Substitutions in a minibinder against a STAS/SEC14 domain-containing protein

The target is a STAS/SEC14 domain-containing protein from Pseudomonadota.

Target sequence: MITLETRDNRVEATVFGEFTLADFRAFEEQIEYANRFHGPVRLLLDLRQMISYTIDVAWEELKFTRAHPDAFDRIAILTDDDWLMWIAWIERFFVHAEIRTFTDEDAARAWLDEPATNAAD

Starting binder sequence: SELEQDIRDLKKFLAIVRGFKAHFQSEIAGILASGDDSSAARARLAKARSNLRKAKTWERELEGYLREAQEALQ

Co-folded model of the target and the binder:
């Protein structure tokens, strides 16, 4: 089960239990909508209550990000699961966005709220 | 083509997962060799074994996806 909230270019997704392909499709639609109307998305992905994450969902996610290389600006993954931290590391090889993992929700939100300072200062 | 790009990405994904598998195997071997039987060491060992099982499952499934993509290209 997934819950989704969108405000401007911020999308906040929380997964409970199994992350299904149907959940991923709902997520995909929300990202496409936010991106179309508000530009590159800053995503908070809260996986702390996710129990199940399978390779078929991971492969569909990779294909989505490959097809939409500019959909994301920043992805904050909120988890204390060691396996998901390893998986998040893989995604950096396939996604143009900045990806970071966090255990502290306030730190994740603070990072997503930072202005774009990577341009030549 | 998209199919050729899938094959490249699946090969890359598989190589990384195999690296994880090797890492978890080494971690397990190190914990066992240490002789540390504390509750913390047991928890670390259980986590490493769980991660190794996940890596082996993902390896097997990625090998399947890669084989299917290669056959479809032929």
């Amino acid at each position: 089960m997934i819950t989704l909230e969108t405000r401007d270019n911020r999308v906040e997704a929380t997964v409970f239990g199994e992350f299904t392909l149907a959940d991923f499709r709902a997520f995909e639609e929300q990202i496409e909508y936010a991106n179309r109307f508000h530009g590159p998305v800053r995503l908070l992905l809260d996986l702390r209550q996710m129990i199940s994450y399978t390779i078929d969902v991971a492969w569909e996610e990779l294909k989505f990000t490959r097809a939409h290389p500019d959909a994301f600006d920043r992805i904050a993954i909120l988890t204390d699961d060691d396996w998901l931290m390893w998986i998040a590391w893989i995604e950096r090889f396939f996604v143009h966005a900045e990806i970071r993992t966090f255990t502290d929700e306030d730190a994740a939100r603070a990072w997503l709220d930072e202005p774009a300072t990577n341009a030549a200062d | 083509s998209e199919l050729e790009q899938d094959i490249r990405d699946l090969k890359k994904f598989l190589a990384i997962v195999r690296g994880f598998k090797a890492h978890f195997q080494s971690e397990i071997a190190g914990i066992l060799a240490s002789g540390d039987d504390s509750s913390a060491a047991r928890a670390r060992l259980a986590k490493a074994r769980s991660n190794l099982r996940k890596a082996k499952t993902w390896e097997r499934e990625l090998e399947g996806y890669l084989r299917e993509a290669q056959e479809a290209l032929q």

All structures and binding effects described here are computed, not measured.

1. What does W58L do to the starting design? W58, on the binder's second helix, rests against target Y53, I55, A58, W83 and I87. Prediction: The variant ranks far lower, and the start remains the running best. The calculation cannot place the new binder reliably, so its contacts are unknown. Leucine is probably too small to cover the hydrophobic patch that the indole ring spans.

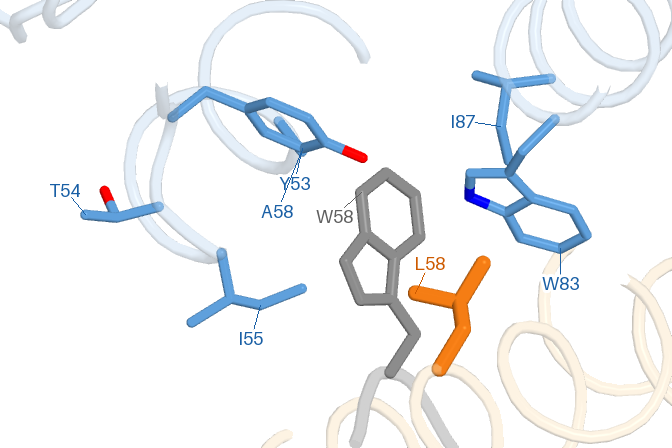
W58L with target Y53, I55, A58, W83 and I87, showing the old side chain in gray, the new one in orange and target residues in blue. These views use one predicted model apiece and draw its polar contacts as dashes; the text follows the consensus of the predictions, so the two can differ.

2. Binder Y65, further along the second helix, lies against target D56 and W59. How does Y65R compare? Prediction: Computed binding is about the same, so tyrosine stays. Arginine forms a salt bridge with target D56 and still touches W59. The charge pair may only make up for the loss of the ring.

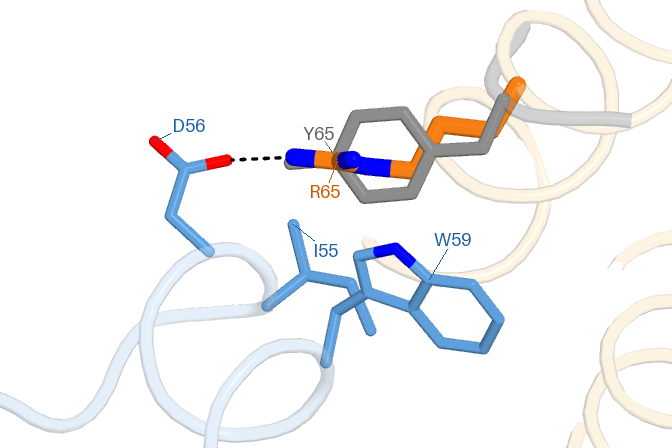
Y65R with target I55, D56 and W59.

3. On the binder's first helix, Q5 touches target R66. What follows from Q5R? Prediction: The rank hardly moves, and the substitution is set aside. Binder R5 makes a hydrogen bond with target R66 involving the backbone, but it also brings two positive charges together. These effects may cancel.

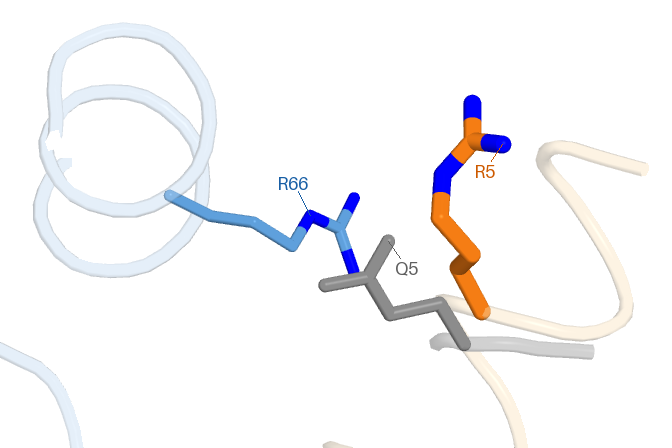
Q5R with target R66.

4. What is the effect of F24L, at a first-helix position where the binder's ring meets target W86? Prediction: It is roughly neutral and is not kept. Leucine has no lasting contact with the target. Elsewhere, binder I16 gains target W86, while binder K12 loses its hydrogen bond to target F93. The ring at position 24 appears dispensable.

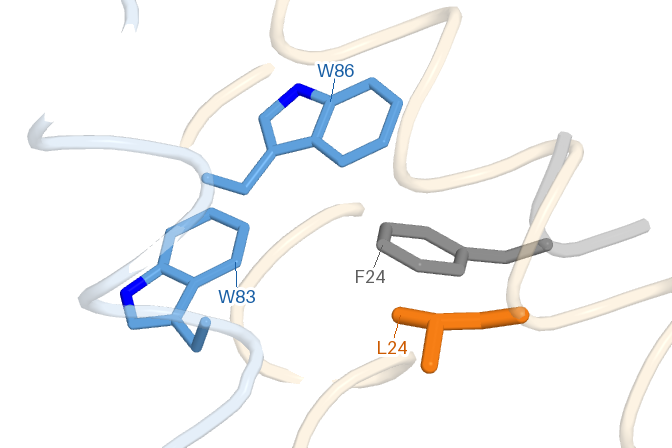
F24L with target W83 and W86.

5. Near the start of the first helix, binder E2 only grazes target R66, while binder D9 forms a salt bridge with it and touches target W59 and F94. How does E2Y+D9Y fare? Prediction: It ranks about level with the running best, which stands. Binder Y2 finds no stable partner, and Y9 lies against target W59, R66 and F94. Aromatic packing may compensate for the missing salt bridge, though neither substitution is tested alone.

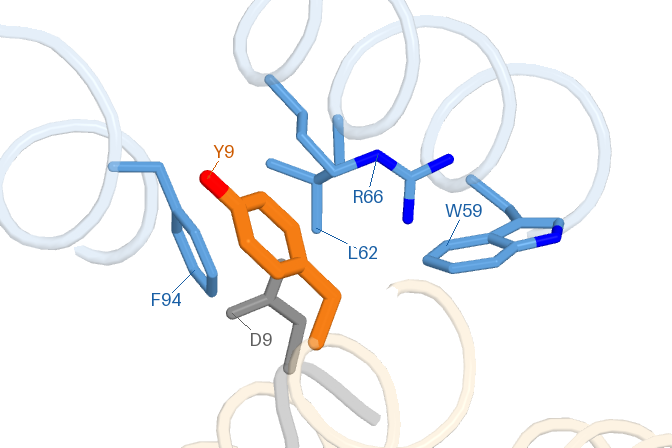
D9Y with target W59, L62, R66 and F94.

6. Binder I16 sits in the middle of the first helix, against target I90 and F93. What happens with its isomer, in I16L? Prediction: Modelled binding is stronger, and this design becomes the running best. Leucine keeps both contacts and also reaches target W89. Moving the branch away from the backbone probably fits this aromatic surface better, and leucine generally suits a helix well.

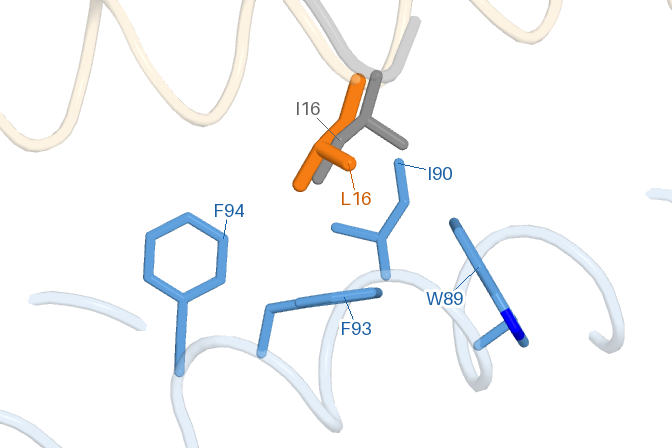
I16L with target W89, I90, F93 and F94.

7. What does D6M+F13M do to the running best? On the first helix, binder D6 touches target W59 and pairs with the charge of R66, while binder F13 sits among target I55, L62 and I90. Prediction: Computed binding goes down sharply, and the pair is dropped. Binder M6 keeps target W59 but has no salt bridge, and binder M13 trades the ring's partners for target F94. Binder N51 also loses its hydrogen bond to target D82. The lost charge pair, the lost ring packing or both could be responsible.

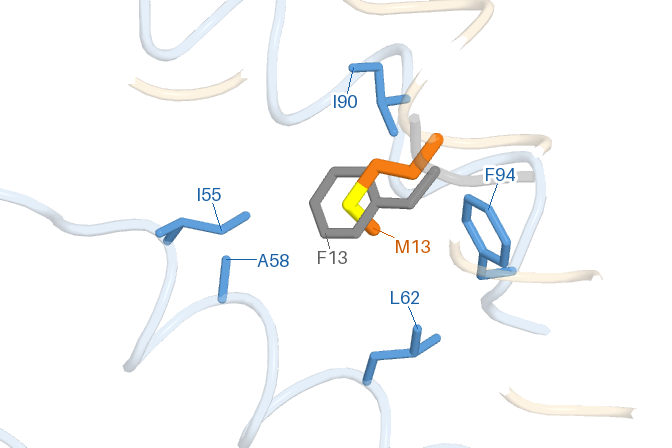
F13M with target I55, A58, L62, I90 and F94.

8. In the running best, binder Q5 touches target R66, and binder Y65 lies on target I55 and W59. Where does Q5E+Y65K rank? Prediction: It ranks higher, and both substitutions join I16L in the running best. Binder E5 gains a salt bridge and a backbone hydrogen bond with target R66. Binder K65 keeps the tyrosine's partners and adds a salt bridge with target D56. Matching the target's charges is a plausible reason, but arginine made the same bridge to D56 in step 2 without benefit, and this step cannot divide the credit.

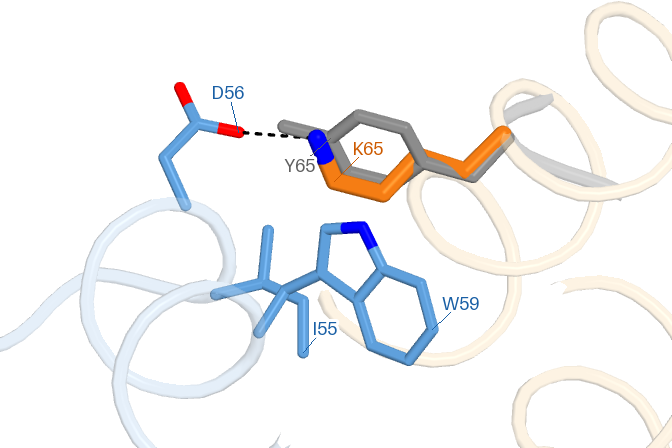
Y65K with target I55, D56 and W59.

9. Binder E5 now has a salt bridge and a hydrogen bond with target R66. What if E5Q restores glutamine while binder K65 stays? Prediction: There is little change, and the running best keeps E5. Glutamine still touches target R66 but makes neither polar interaction. This suggests that the charge at position 5 adds little and that Y65K supplies more of the gain in step 8.

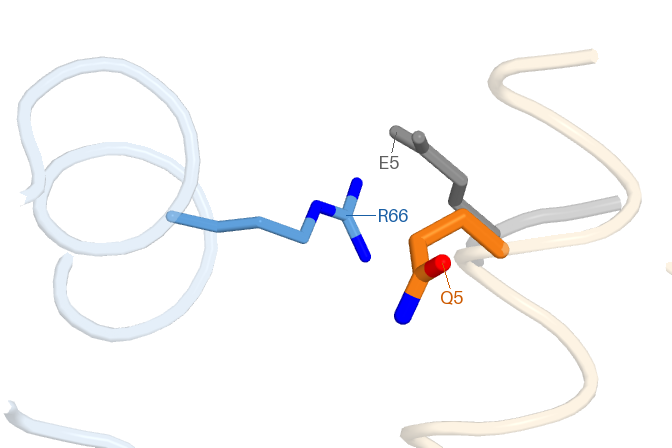
E5Q with target R66.

10. Binder G19, on the first helix, has no consistent contact with the target. What comes of giving it a side chain with G19I? Prediction: The calculation has no clear preference, so glycine remains. Isoleucine reaches target W89, but neighboring binder F20 loses that residue and picks up target I87. Packing seems to be redistributed more than improved.

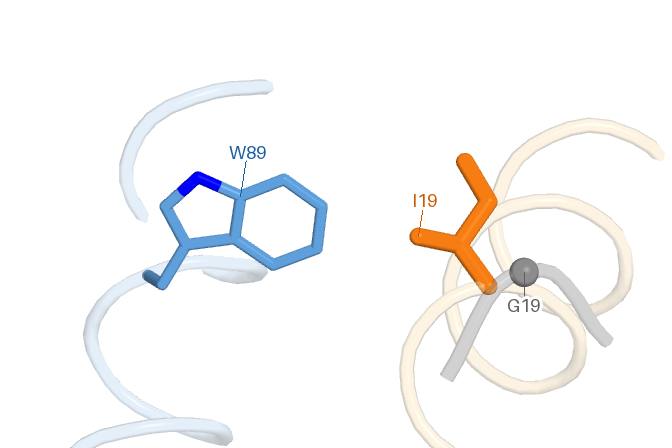
G19I with target W89.

11. How does the polar substitution F24Q compare, given that binder F24 rests on target W86? Prediction: Expected binding is essentially unchanged, and F24 is retained. Glutamine does not settle against the target, and binder F20 and H23 lose some packing, while binder K47 gains a salt bridge with target D82. As in step 4, the interface seems able to adjust to losing this ring.

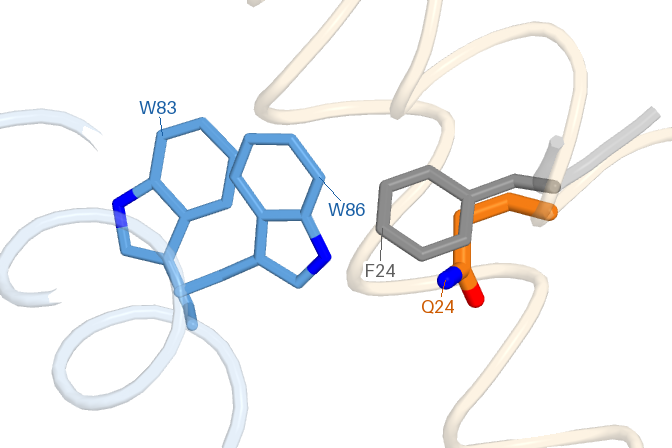
F24Q with target W83 and W86.

12. Binder F20, on the first helix, faces target W83, W86, W89 and I90. What is the result of F20V? Prediction: It is favored by the calculation and enters the running best. Valine touches the same target residues. Nearby, binder H23 gains a hydrogen bond to target W86 and binder F24 reaches target W83, although binder K47 and N51 lose their contacts with target D82. A compact side chain may let the helix settle more comfortably among the bulky tryptophans.

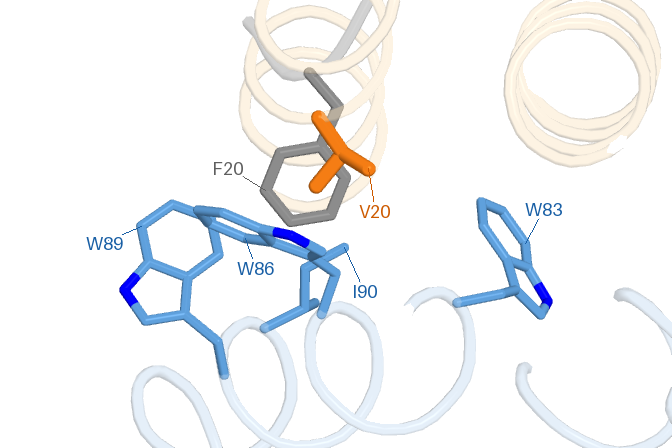
F20V with target W83, W86, W89 and I90.

13. Binder E5 still forms its salt bridge with target R66. What does E5D, which keeps the charge on a shorter side chain, do? Prediction: The two designs rank about equally, and glutamate stays. Aspartate retains the packing and backbone hydrogen bond with target R66 but loses the salt bridge, presumably for lack of reach. This agrees with step 9, where that bridge also seems to matter little.

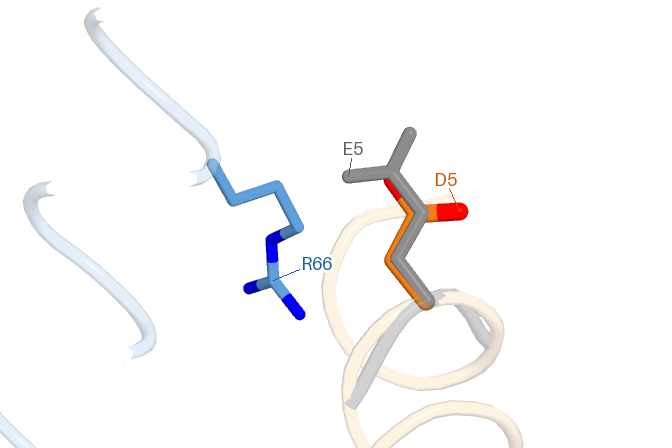
E5D with target R66.

14. In the running best, binder W58 spans target Y53, T54, I55, A58, W83 and I87. How does W58I fare? Prediction: Modelled binding is much weaker, so tryptophan is kept. Isoleucine touches only target I55. On the other helix, binder V20 loses target W83, and binder H23 loses its hydrogen bond to target W86. Taken with step 1, this suggests that hydrophobicity alone is insufficient here and that the site needs a broad ring.

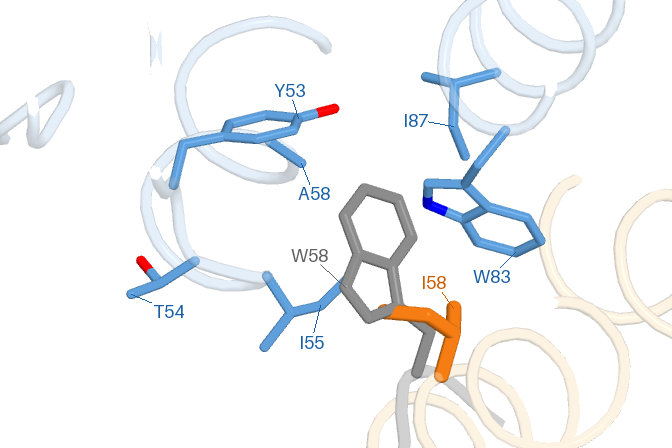
W58I with target Y53, T54, I55, A58, W83 and I87.

15. What is the combined effect of F13Y+K65M? Binder F13 contacts target I55, L62 and I90, while binder K65 lies along target I55 and W59 and pairs with D56. Prediction: Computed binding holds about steady, and neither substitution is adopted. Binder Y13 keeps target L62 and I90 and exchanges I55 for F94. Binder M65 keeps only target W59. Retaining a ring at position 13 may preserve enough packing, although opposing effects of the two substitutions cannot be excluded.

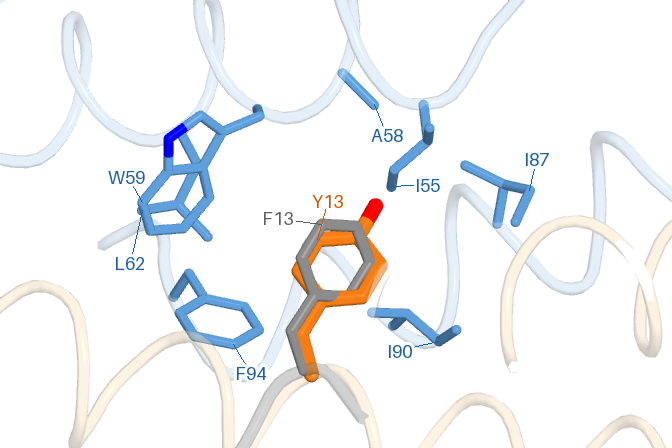
F13Y with target I55, L62, I90 and F94 among the surrounding residues.

16. Binder K65 bridges to target D56 and touches target I55 and W59. What does K65F do by itself? Prediction: The rank is much the same, and lysine stays. Phenylalanine preserves the packing against target I55 and W59 without the salt bridge. That bridge therefore seems optional, and the contacts do not fully explain lysine's apparent advantage over tyrosine.

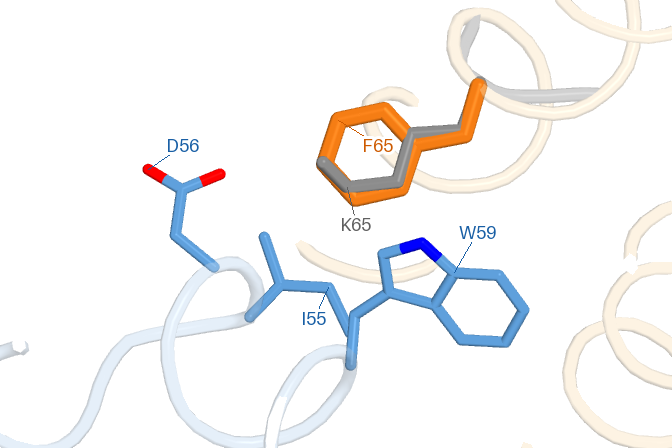
K65F with target I55, D56 and W59.

The best design overall is the one from step 12. It carries Q5E+I16L+F20V+Y65K, ranks far higher than the start and has a confidently predicted interface.

Final binder sequence: SELEEDIRDLKKFLALVRGVKAHFQSEIAGILASGDDSSAARARLAKARSNLRKAKTWERELEGKLREAQEALQ

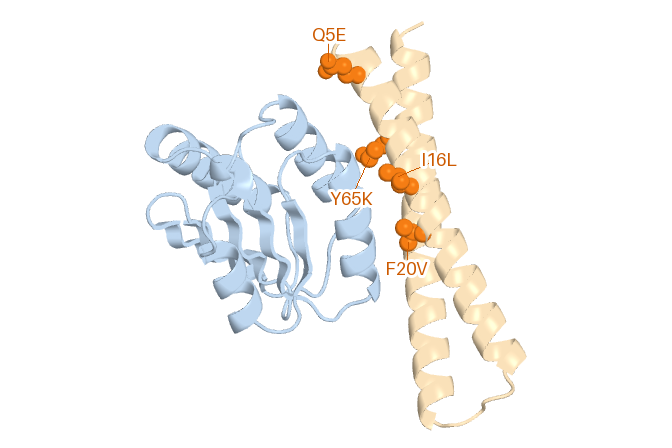
The final complex, with the target in pale blue, the binder in pale orange and the side chains of Q5E+I16L+F20V+Y65K as orange spheres.

The predictions favor a binder that fits hydrophobic side chains closely to this target's aromatic-rich surface. The clearest preference is for tryptophan at binder position 58, reaching from target Y53 and I55 across to W83 and I87. On the first helix, leucine is favored over isoleucine at 16, against target W89, I90 and F93, and valine over phenylalanine at 20, among the target's tryptophans. An aromatic ring at binder position 13 and aspartate at 6, facing target R66, are worth keeping, though the evidence comes from replacing them together.

Around this core, the predictions allow more freedom. Lysine is favored over tyrosine at binder position 65, beside target D56 and W59, but phenylalanine does about as well as lysine. Binder positions 2, 5, 9, 19 and 24 tolerate the substitutions tried. The changes to avoid, because they are expected to hurt badly, are a smaller aliphatic residue at 58 and the joint loss of the acid at 6 and the ring at 13.